Client: The target is the DNA mismatch repair protein MutL from Alphaproteobacteria.

Target sequence: MNNHDPQMRPVIRQLDEAAANRIAAGEVVERPASAVKELVENALDAGAARVDIAIAKGGKALIRVSDDGCGMAAQDLPLALARHATSKIDGSDLLDIRSFGFRGEALPSLGAVGRLSITSRAAGHDGAQIAVTGGRIGPVKPAAGNRGTMVELRDLFFATPARLKFLRSDRAETQAVAEAVRRLAMAEPYVGFTLTDEDEGRVLFRADAEQGELFGALQTRLARVMGRDFIDNALLIDATRDGITLTGFAALPTYSRGAAVAQHLYVNGRPVRDKLLTGALRAGYMDVLASGRHPAAVLFLTCDPHQVDVNVHPAKAEVRFREPGIARGLVVSALRHALAGAGHRASTTVAAAALGGGAS

Starting minibinder: MDEFFRLLDRFAREARDDALFNFALRRVRYFFLSALSGRNPGHAFRAFRRFADRHGDRYSPANQRRLRELLRLFERLLRRRLRRRR

Consultant: Every structure and outcome here comes from a computational prediction, not a laboratory measurement.

Client: What does R26→K/R27→Q/R54→M do to the binder?

Consultant: On binder helix 2, R26 forms a salt bridge with target D76, and R27 lies against target A46 and C70. On helix 3, R54 pairs with target E41 and D45. Predicted affinity is far lower, and the variant has no reliable placement. Losing positive charge near acidic residues may be responsible, though the replacements cannot be judged separately.

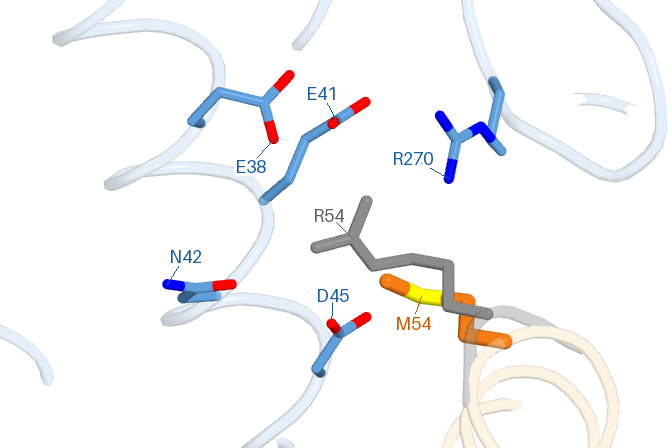
R54→M overlaid on the earlier pose near target E41 and D45, with the old side chain gray, the new orange and target residues blue. The close-ups each come from a single predicted structure, whose polar contacts are dashed; the discussion ignores those that don't recur across predictions.

Client: And L20→Y, on helix 2?

Consultant: The leucine rests against target A85. This replacement is predicted to strengthen binding and becomes the baseline. The binder shifts, and Y20 meets target A82, H84 and S87 while hydrogen bonding to the R83 backbone. A larger ring with a polar tip probably suits this surface.

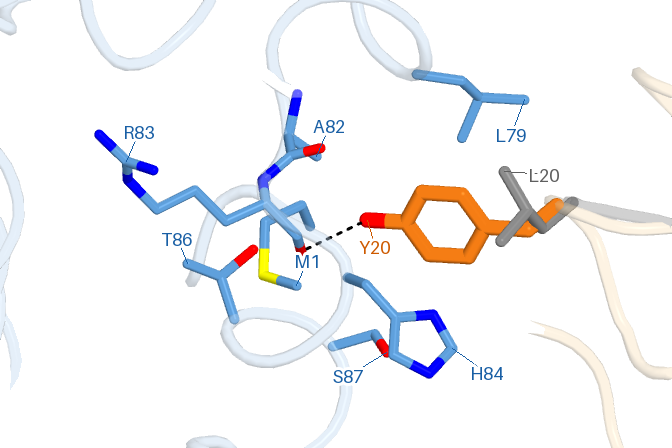
L20→Y beside target A82, R83, H84 and S87.

Client: How about A19→P/Y30→F/D53→Y?

Consultant: A19 touches target L79, Y30 lies against target G69 and C70 and hydrogen bonds to R147, and D53 grazes target P305. The variant ranks higher, so all three replacements carry forward. In a shifted pose, P19 brushes L79, F30 loses the hydrogen bond but adds target G47, and Y53 covers target N268, C303 and P305. That broader packing may help, but no replacement is isolated.

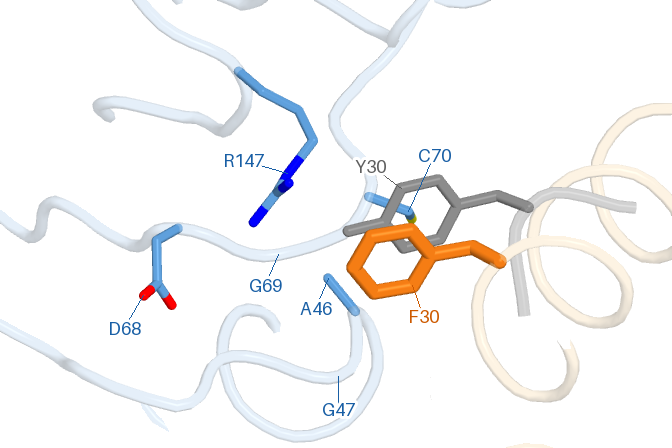
Y30→F among target G47, G69, C70 and R147.

Client: What happens with R27→F?

Consultant: R27 sits against target A46 and C70. Predicted affinity decreases. Phenylalanine keeps both neighbors, so the contacts don't explain the drop.

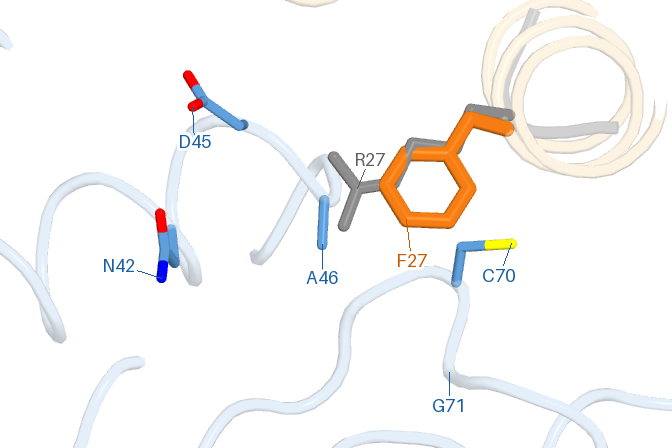
R27→F near target D45, A46 and C70.

Client: And F30→I/Q64→R?

Consultant: F30 spans target G47, G69, C70 and R147, while Q64, on helix 4, hydrogen bonds to target H306. The pair is predicted to weaken binding greatly. I30 keeps only C70, and R64 finds no lasting partner. A flat ring probably covers these glycine-containing loops better than a branched chain, although the lost hydrogen bond may also matter.

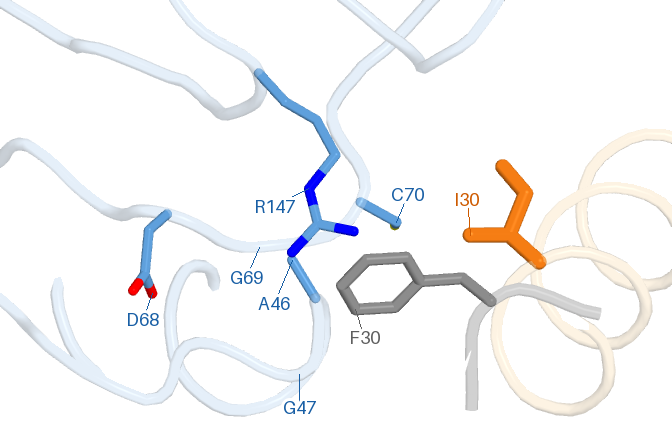
F30→I with target G47, G69, C70 and R147.

Client: What about A52→Y/R58→S, on helix 3?

Consultant: A52 has no stable contact, and R58 only skims target R103 and G104. Predicted affinity increases, making this the baseline. Y52 settles against target P305, and S58 lightly touches target R98 and S99. Binder R46 also gains bonds to target E188 and the A187 backbone. Aromatic packing on proline could help, as could removing positive charge near R103.

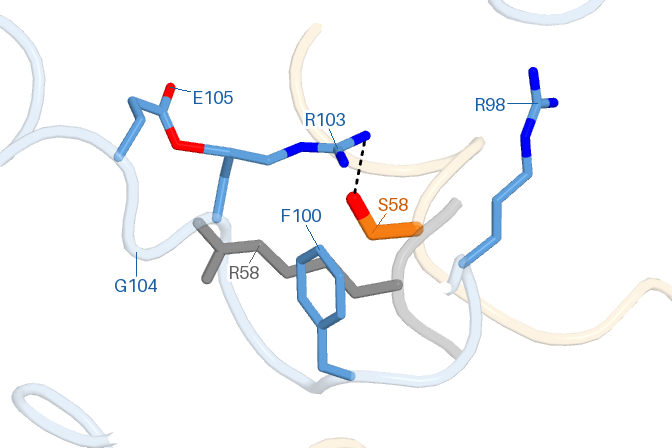
R58→S near target R98, R103 and G104.

Client: How does F30→R/Y53→P fare?

Consultant: F30 covers the target's G47 and G69 loops, and Y53 now meets target N268, T302 and P305. This variant ranks far lower, with no dependable pose. Arginine may be repelled by target R147, and proline may distort helix 3.

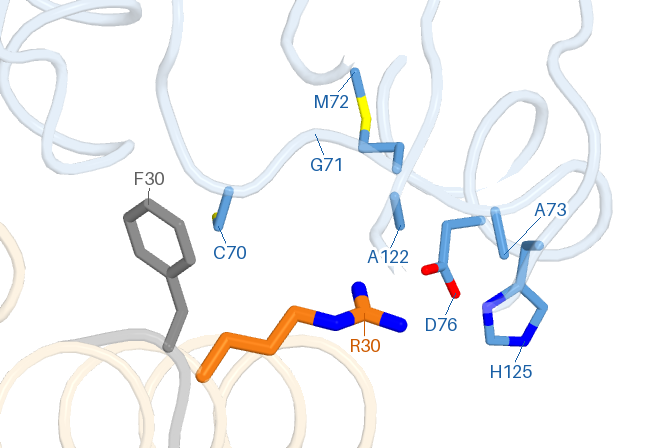
F30→R with target C70, M72 and D76.

Client: And R27→F/L36→M/D57→F?

Consultant: R27 now contacts target D45, A46 and C70, L36 has no regular partner, and D57 grazes target R98 and P305. The combination is predicted to be harmful. F27 exchanges D45 for target F102, while M36 and F57 make no sustained contact. Position 27 is the likely culprit, given its earlier result.

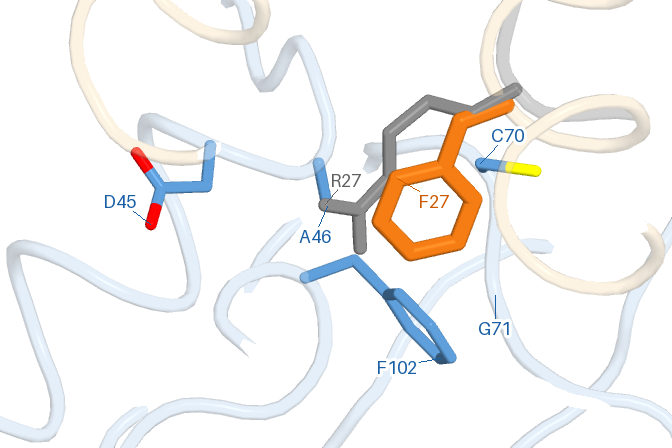
R27→F beside target D45, C70 and F102.

Client: What comes of R46→M/Y59→D?

Consultant: R46, on helix 3, bonds to target E188 and the A187 backbone and leans on Y190 and L214. Y59, in a binder loop, skims target R98 through G101. Predicted affinity is lower. M46 keeps the packing but loses the polar bonds, and D59 meets target F100. Either arginine's charged tip or tyrosine's ring could be missed.

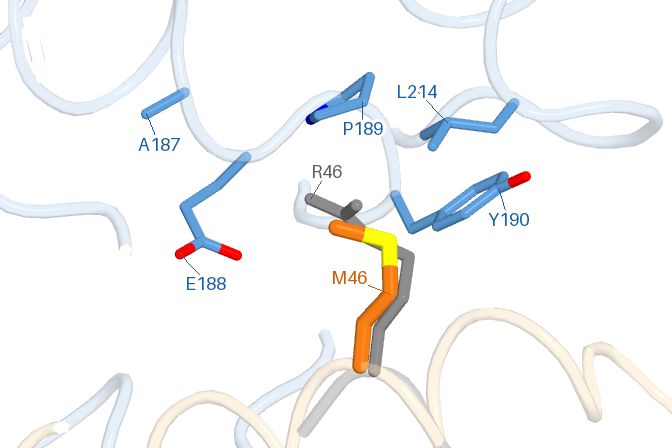
R46→M near target A187, E188, Y190 and L214.

Client: What about F21→M/Y52→F?

Consultant: F21 makes no consistent contact, and Y52 rests on target P305. Predicted affinity is essentially unchanged, so the baseline stays. M21 remains unengaged and F52 only brushes P305, while binder R68 gains a salt bridge to target D304. The hydroxyl at position 52 seems dispensable.

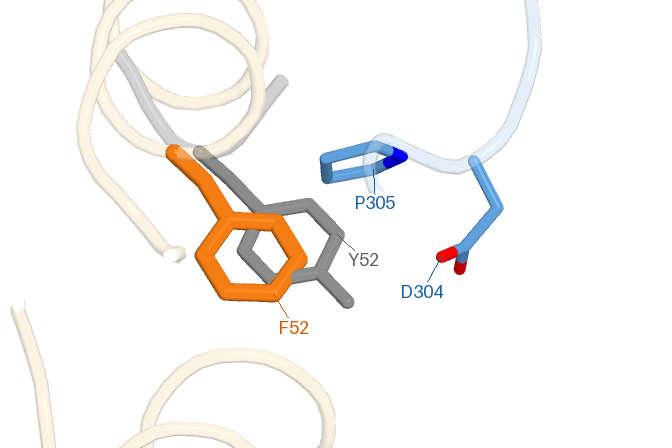
Y52→F beside target D304 and P305.

Client: And F23→L/R50→N/Y52→K?

Consultant: F23, on helix 2, touches target M72, D76 and F102. R50 pairs with target D45 and E188, contacts L44 and hydrogen bonds to the G269 backbone. Y52 lies on target P305. The variant ranks lower. L23 loses M72, and neither N50 nor K52 holds a contact. Asparagine is neutral and probably too short to link those acids, but any of the replacements could contribute.

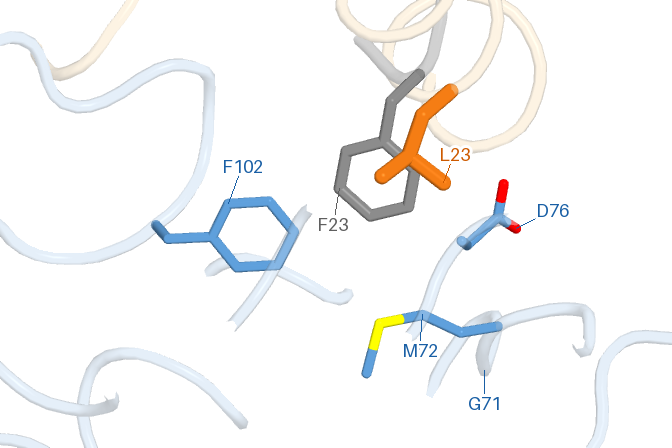
F23→L among target M72, D76 and F102.

Client: How does F31→E/R54→K compare?

Consultant: F31 lies against target G47, and R54 bridges target E41 and D45. Predicted affinity decreases sharply. E31 hardly reaches G47. K54 keeps D45 and makes a backbone hydrogen bond with target R270, but loses E41. Arginine's broad tip may span the acids better, and glutamate may be a poor substitute for a nonpolar ring.

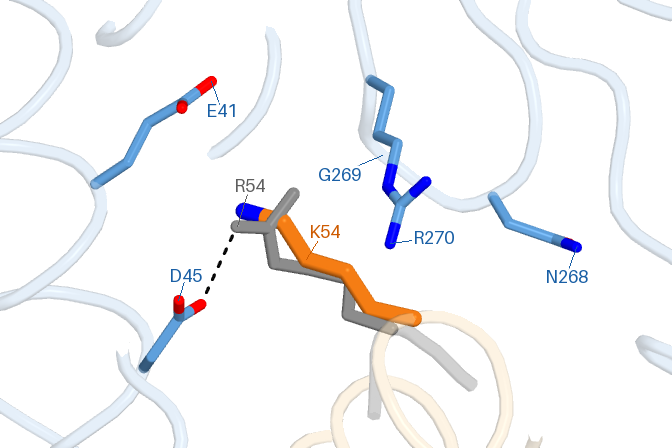
R54→K near target E41, D45 and R270.

Client: What does R27→F do alone on this baseline?

Consultant: R27 lies along target D45, A46 and C70. The replacement is again predicted to weaken binding. F27 keeps A46 and C70 and gains target F102, but loses D45. Across both baselines, a flexible, positive side chain seems better suited to this spot near D45.

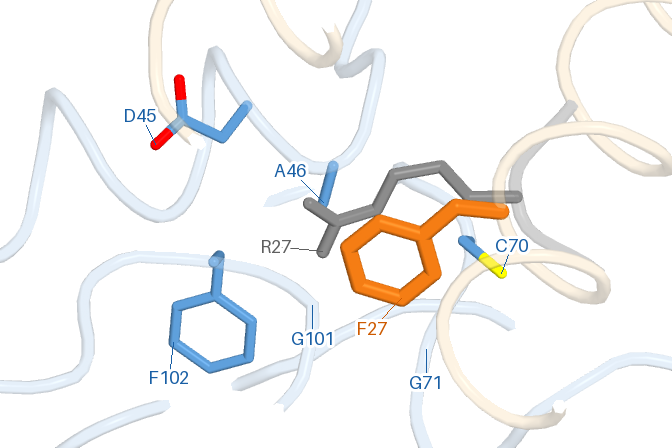
R27→F with target D45, A46, C70 and F102.

Client: And D57→F alone?

Consultant: D57, on helix 3, just reaches target R98 and P305. The replacement is predicted to be harmless but brings no gain, and is not kept. F57 meets target H306, while binder R46 loses its salt bridge to target E188. This supports blaming position 27 in the earlier combination.

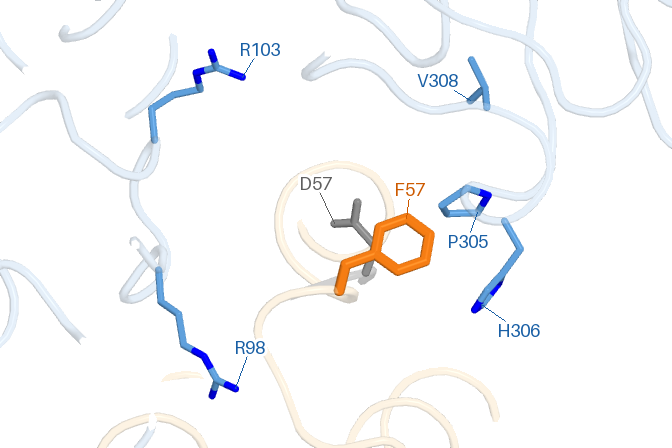
D57→F near target R98, P305 and H306.

Client: What about G56→I, next door?

Consultant: G56 has only glancing contact with target P305. The variant ranks about level, leaving the baseline in place. I56 sits against P305, but binder R46 loses its salt bridge and binder H55 its packing on target D45. These changes may cancel, or may each matter little.

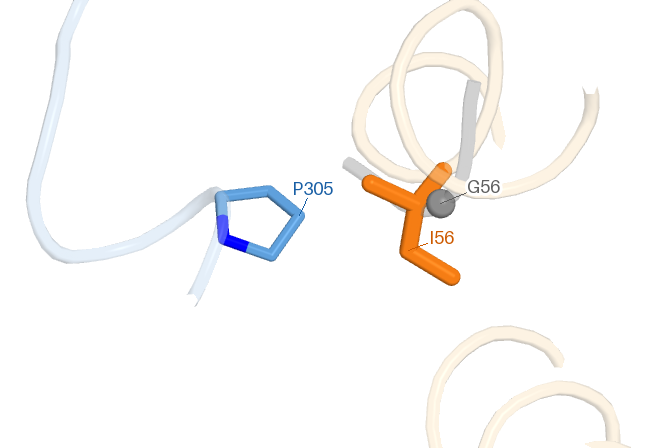
G56→I beside target P305.

Client: Which design comes out best overall?

Consultant: The one carrying A19→P/L20→Y/Y30→F/A52→Y/D53→Y/R58→S. Its predicted affinity is far higher than the starting design's, and its interface is modelled with confidence.

Final sequence: MDEFFRLLDRFAREARDDPYFNFALRRVRFFFLSALSGRNPGHAFRAFRRFYYRHGDSYSPANQRRLRELLRLFERLLRRRLRRRR

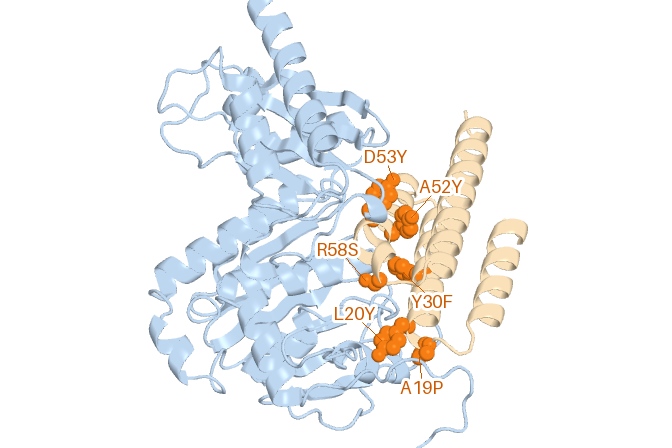
The final complex, with the target pale blue, the binder pale orange and side chains that differ from the start as orange spheres.

Client: So what does this target want from a binder?

Consultant: The predictions favor arginines facing the target's acids, flanked by aromatic rings, on binder helices 2 and 3. Binder R50 and R54 engage the patch formed by target E41, D45 and E188, with binder R27, R46 and H55 alongside, while binder R26 pairs with target D76. The preference for arginine over phenylalanine at position 27 is isolated; evidence for the other arginines comes from combined replacements.

Among the binder's rings, Y20 helps on its own and ends up against target L79 and F100. F23 lies on target M72 and F102, F30 and F31 cover the loops around target G47, and Y52 and Y53 meet target P305.

The predictions disfavor variants that shorten or neutralize those arginines, or swap those rings for aliphatic or charged residues or proline. Extra hydrophobic bulk at binder positions 56 and 57 adds local contact without raising predicted affinity.